Engineer: The target is a response regulator from Campylobacterota, possibly a single domain of it: MKKIAIIDDETSILDILERFLSRKNLFDIHTFENPLTALDSIQKNNYDLILCDIMMPQMNGIELVKKIREIKPTQKIIMITAFSTEDKMIECDGIGVDDYLTKPFISMRDVENKVLDAINL

The starting nanobody, numbered sequentially like the target, is: QVQLVESGGGLVQAGGSLRLSCAASGNFSDLVSVGWYRQTPGSQRELVATIIIDYDKGAGNTNYVDSVKGRFTISGDNAKNTVYLQMSSLKPEDTAVYYCNLEDLLSVDDDKYNYWGQGTQVTVSS

A model of the two together, with the target as the first chain:
């Protein structure tokens, strides 16, 4: 099974994504509401994909991705944004993420398709 | 099979209110996304509002497009398998056919997860 880390301070989003992406037994889903706990796990584990929310109160997702790149320079990362804005997309483009997901998730199957594309399934 | 029945549409004067209902029946999982969409002739179907219905944890996350924020409220009654769209301060530009959509978030069947109602007409006169 492919291992996926999902990092978001909204526990309801984590619960929904985990239940949805786990339903077909294709993915091993690891959820984190605390970005520091996520960093510790990423140092100790190999994730095939990381979904990372931008707006988190303890450490924003852009800062988190920069720290991940120091540890895992080639890590596949999809950023989650509430509403895409030009300045946030420009900053994320500068650090080199693989794709974006915009909240709210209008179609959860589109979320799944982006995950499958990023991990080449 | 899932069926969606919309009701509550009609003719209303600008500034008025309507309450749309979407009653769901059939086999679906304990986690669904229910949305209201609207469409005018010659345009694509536009999202209006969504609500996540979790029959284990209760109704939760709602979302609205900017043009209806503060005027429309989406809510659910899980005991009746019904979702409502309360529309207030209606404007002539809200005139459209309103469709209910249900996505079964836990379905593993790629062909049987997304369901639409037949639509209900809302007409707002100036």

Analyst: Every structure and binding effect here is inferred by computation, not observed.

Engineer: The first variant swaps D104H, S107V and V108T in CDR3. D104 and S107 make backbone hydrogen bonds to target R109, S107 also to R23, and V108 rests against target R23 and K24. Is that an upgrade?

Analyst: No, a large predicted downgrade. No reliable pose emerges. Backbone bonds depend on loop shape, which these swaps may disturb.

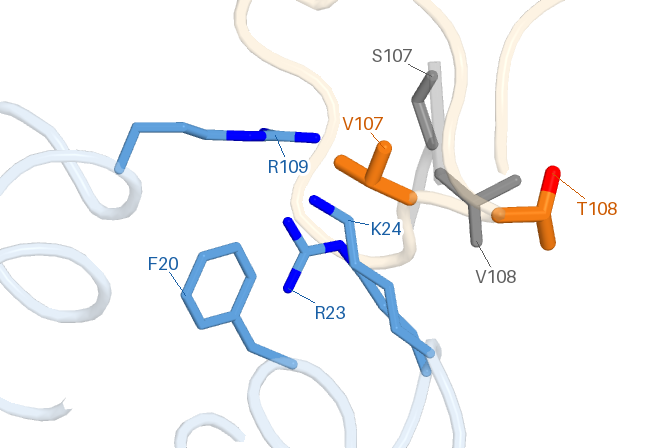
S107V and V108T are overlaid on the parent's pose near target R23, K24 and R109, with old side chains gray, new ones orange and target residues blue. Only one of the repeated predictions is pictured each time, with dashes for its possible hydrogen bonds; the text counts only contacts that most of the models share.

Engineer: Should I expect K57Y, L106P and Y113F to boost binding? K57 in CDR2 pairs with target D15 but sits near the like-charged R19. In CDR3, L106 contacts target R19 and Y113 contacts R109.

Analyst: No, expect a steep decline, with no dependable placement. Proline may distort the loop, though the swaps can't be separated.

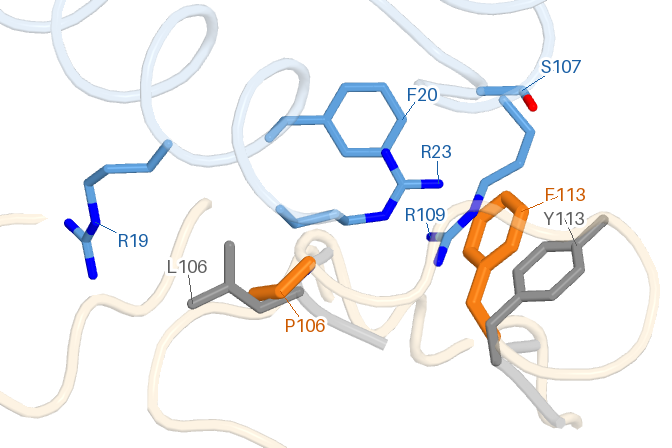
L106P and Y113F are overlaid on the parent's pose near target R19 and R109.

Engineer: How do D54Y, L105I and V108Q affect the bound state? D54 in CDR2 salt-bridges target R19 near the acidic D15, L105 in CDR3 touches target M108, and V108 covers R23 and K24.

Analyst: The modelled bound state is stabilised, and this becomes the parent. Y54 hydrogen-bonds to target D15 and lies against R19, which gains a salt bridge from binder D56. I105 touches target F20 and M108 and makes a backbone hydrogen bond to R109, while Q108 bonds to R23's backbone. Fuller hydrophobic packing may help, but this variant alone can't assign credit.

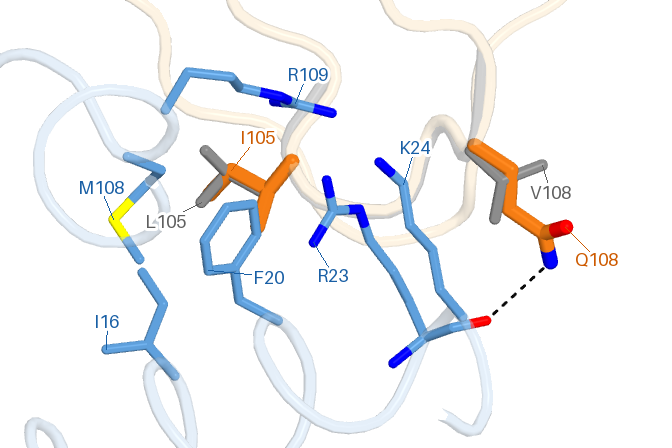
L105I and V108Q are shown with target F20, R23, M108 and R109.

Engineer: Are L31Y, Y54H and S107V an upgrade? L31 in CDR1 leans on target R19, Y54 contacts D15 and R19, and S107 has its backbone bonds to R23 and R109.

Analyst: No, a major predicted downgrade, leaving the pose uncertain. Both variants containing S107V fare badly, but it is never isolated.

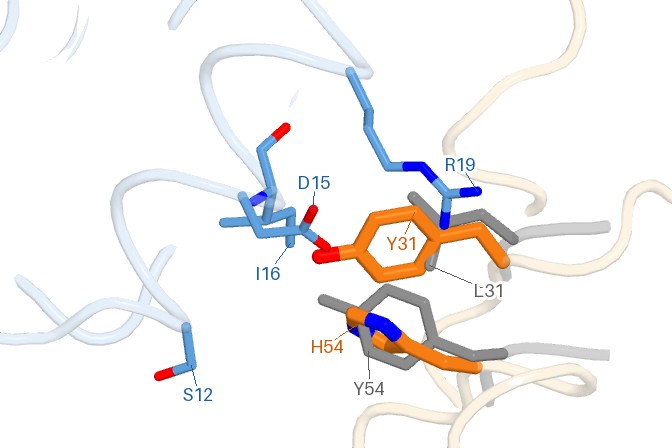
L31Y and Y54H appear beside target D15, I16 and R19.

Engineer: Would I105L, D110E and Y113D boost binding? I105 contacts target F20, M108 and R109, and Y113 lies against R109. D110 in CDR3 pairs with target K24, near the acidic E112.

Analyst: No, expect a sharp decline, with no trustworthy pose. Aspartate could in principle pair with arginine, but it lacks tyrosine's broad packing surface, which may be part of the cost.

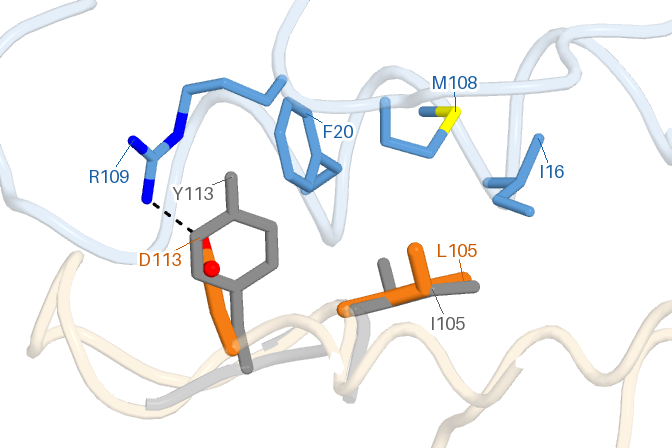
I105L and Y113D appear with target F20, M108 and R109.

Engineer: What does Q108V alone do to the bound state? The glutamine hydrogen-bonds to the backbone of target R23.

Analyst: It is predicted to stabilise it, so this is the new parent. Valine again nestles against target R23 and K24. Both have long carbon stems beneath their charges, and covering those is apparently worth more than the hydrogen bond.

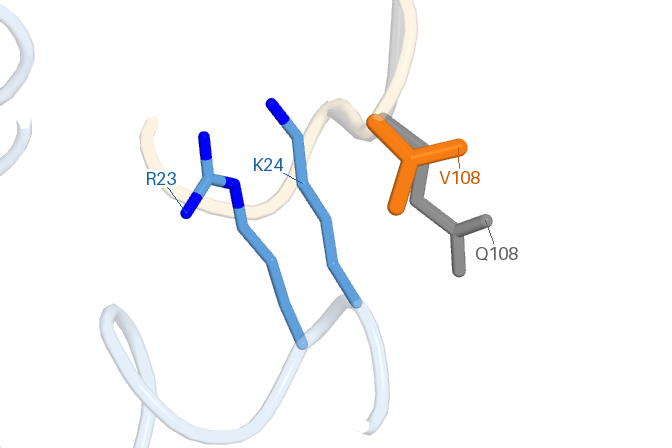
Q108V is shown beside target R23 and K24.

Engineer: Is L31R an upgrade? The leucine sits against target R19.

Analyst: No, it is computed to be a severe downgrade, with no settled pose. Putting a positive charge beside R19 probably replaces packing with repulsion.

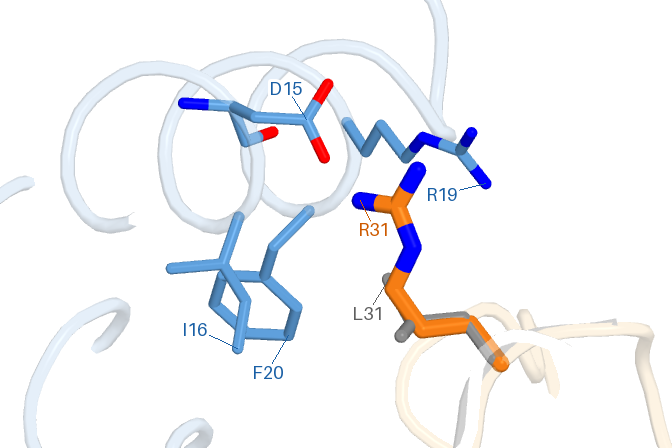
L31R is overlaid on the parent's pose near target D15, I16 and R19.

Engineer: Should D56Q, E103V and Y113P boost binding? D56 in CDR2 pairs with target R19. E103 in CDR3 salt-bridges target R109, touches M108 and bonds to its backbone. Y113 rests on R109.

Analyst: No, expect a large decline, and the pose is unresolved. Removing two acidic partners of target arginines along with an aromatic contact plausibly strips away too much.

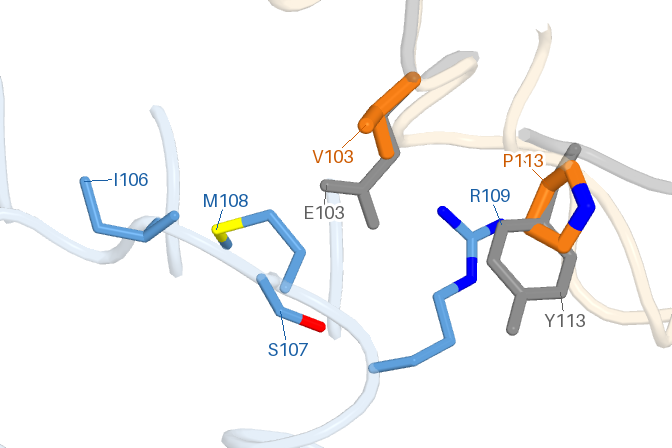
E103V and Y113P are overlaid on the parent's pose near target M108 and R109.

Engineer: How would you characterise the impact of Y113G by itself, where the ring lies against target R109?

Analyst: The modelled bound state is destabilised. Glycine only grazes R109, and binder I105 loses its backbone bond to that residue. The ring probably helps hold the arginine and the loop together.

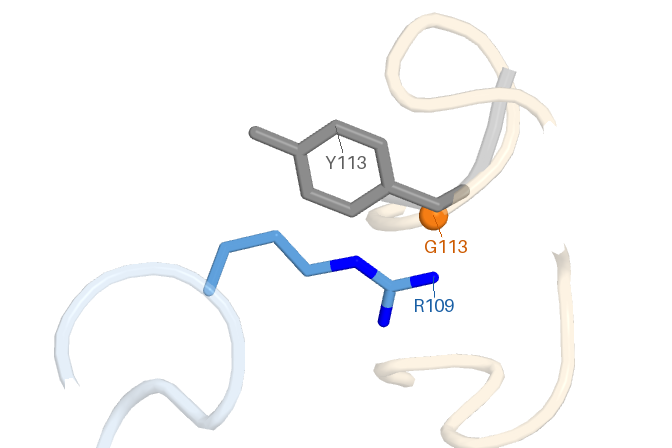
Y113G is shown next to target R109.

Engineer: Is V108Y an upgrade on the valine touching target R23 and K24?

Analyst: No, a large predicted downgrade. Tyrosine keeps R23 but loses K24, suggesting that a bulky ring can't settle against both.

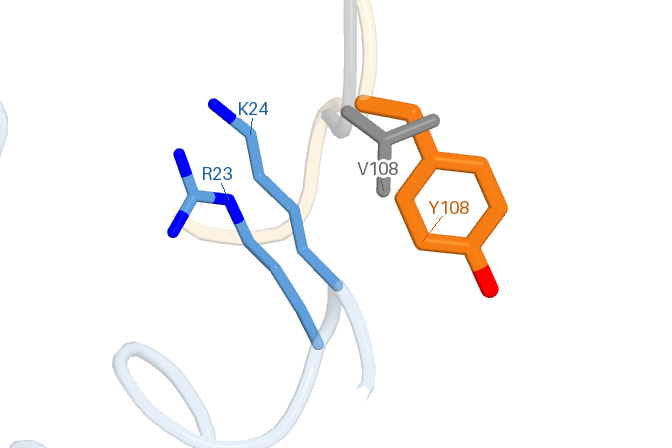
V108Y is shown with target R23 and K24.

Engineer: Should I expect S33M, Y54D and K57G to boost binding? S33 in CDR1 has no consistent contact, Y54 engages target D15 and R19, and K57 pairs with D15 near R19.

Analyst: Yes, a boost is predicted, and all three carry forward into the parent. M33 reaches target F105 and I106. D54 regains its salt bridge to R19, though it is near D15 again. G57 makes no lasting contact, and binder I105 loses a touch on target I16. New hydrophobic packing and less positive charge near R19 could both contribute, but neither is isolated.

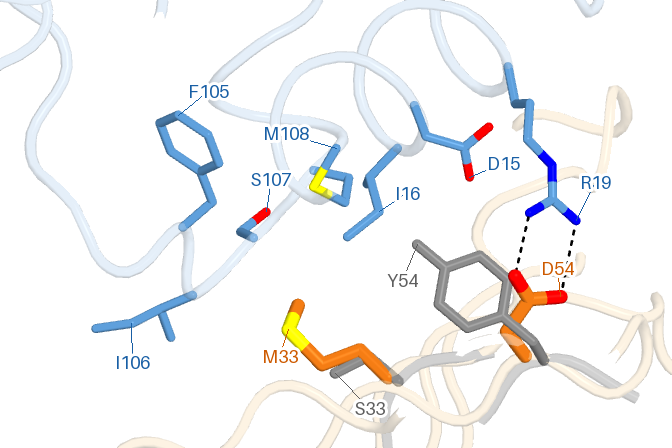
Y54D and S33M appear with target D15, R19, F105 and I106.

Engineer: What does I105L alone do to the bound state? The isoleucine touches target F20 and M108, with a backbone bond to R109.

Analyst: It is computed to destabilise it. Leucine retains only M108, and binder E103 loses its packing against target S107. These side chains are the same size, so isoleucine's branch near the backbone probably provides the better fit.

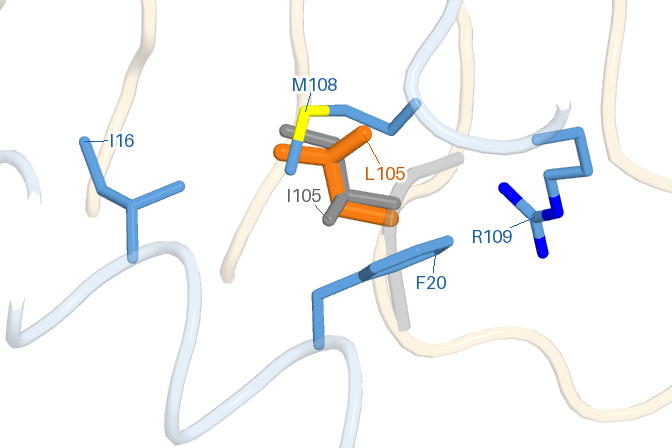
I105L is shown among target F20, M108 and R109.

Engineer: Is V108F an upgrade where valine spans target R23 and K24?

Analyst: No, a predicted downgrade. Phenylalanine touches only R23. Like glutamine and tyrosine, it misses K24, so a compact shape seems to matter as well as hydrophobicity.

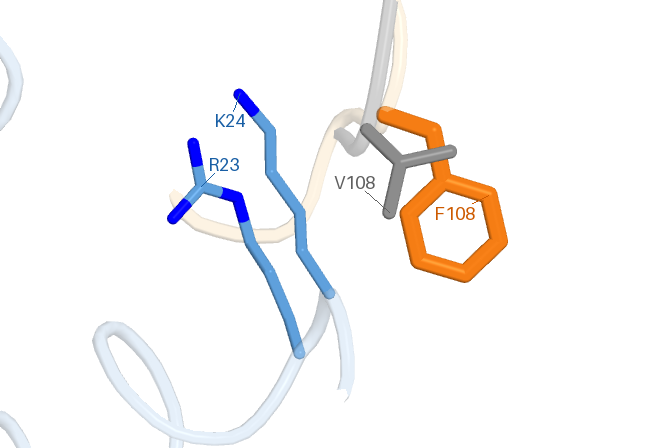
V108F is shown against target R23 and K24.

Engineer: Would E103F, L106W and D110Y boost binding? E103 contacts target S107, M108 and R109, L106 rests on R19, and D110 pairs with K24.

Analyst: No, expect a heavy decline, with no credible pose. The swaps remove two salt-bridging acids and add three large rings, so lost charge pairing and crowding are both plausible causes.

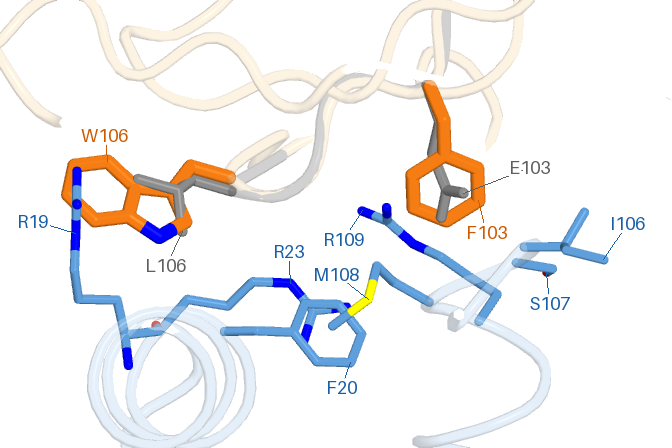
E103F and L106W are overlaid on the parent's pose near target R19, M108 and R109.

Engineer: How does L31F affect the bound state, given leucine's contact with target R19?

Analyst: The modelled bound state is destabilised. Phenylalanine keeps R19 and adds target I16, but binder I105 loses its backbone bond to R109. The larger ring may nudge CDR3 out of position.

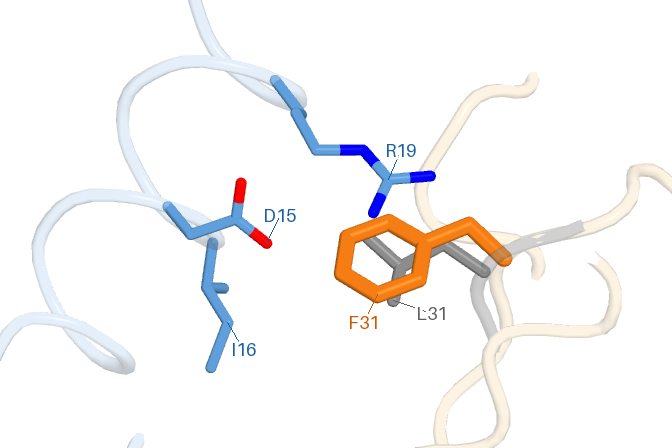
L31F is shown near target I16 and R19.

Engineer: Which design comes out best overall?

Analyst: The parent carrying S33M, K57G and L105I, which is predicted to bind far better than the start, with a confident interface: QVQLVESGGGLVQAGGSLRLSCAASGNFSDLVMVGWYRQTPGSQRELVATIIIDYDGGAGNTNYVDSVKGRFTISGDNAKNTVYLQMSSLKPEDTAVYYCNLEDILSVDDDKYNYWGQGTQVTVSS

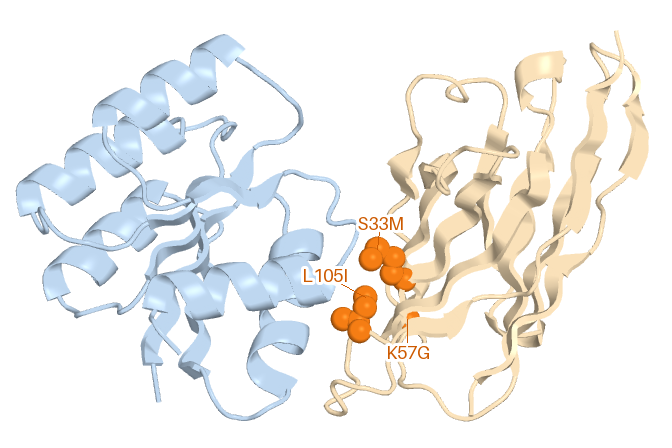
The whole final complex shows the target in pale blue, the binder in pale orange and side chains differing from the start as orange spheres.

Engineer: So what does this target want from a binder?

Analyst: The predictions favor acids to meet its positive charges and well-fitted side chains against their stems. Target R19 takes binder D54 and D56, with leucines at 31 and 106. Target R109 takes binder E103, the ring of Y113 and backbone bonds from 104, 105 and 107. Target R23 and K24 suit a compact valine at 108, with binder D110 pairing with K24.

The target's hydrophobic surface favors isoleucine at binder 105 against F20 and M108. Binder M33 covers target F105 and I106, helped at I106 by framework L47, while binder I52 covers target I16. The single swaps give the firmest evidence on what to avoid: arginine or phenylalanine at 31, leucine at 105, rings or glutamine at 108, and glycine at 113. Variants that remove E103 also fare badly in the predictions, though always alongside other swaps.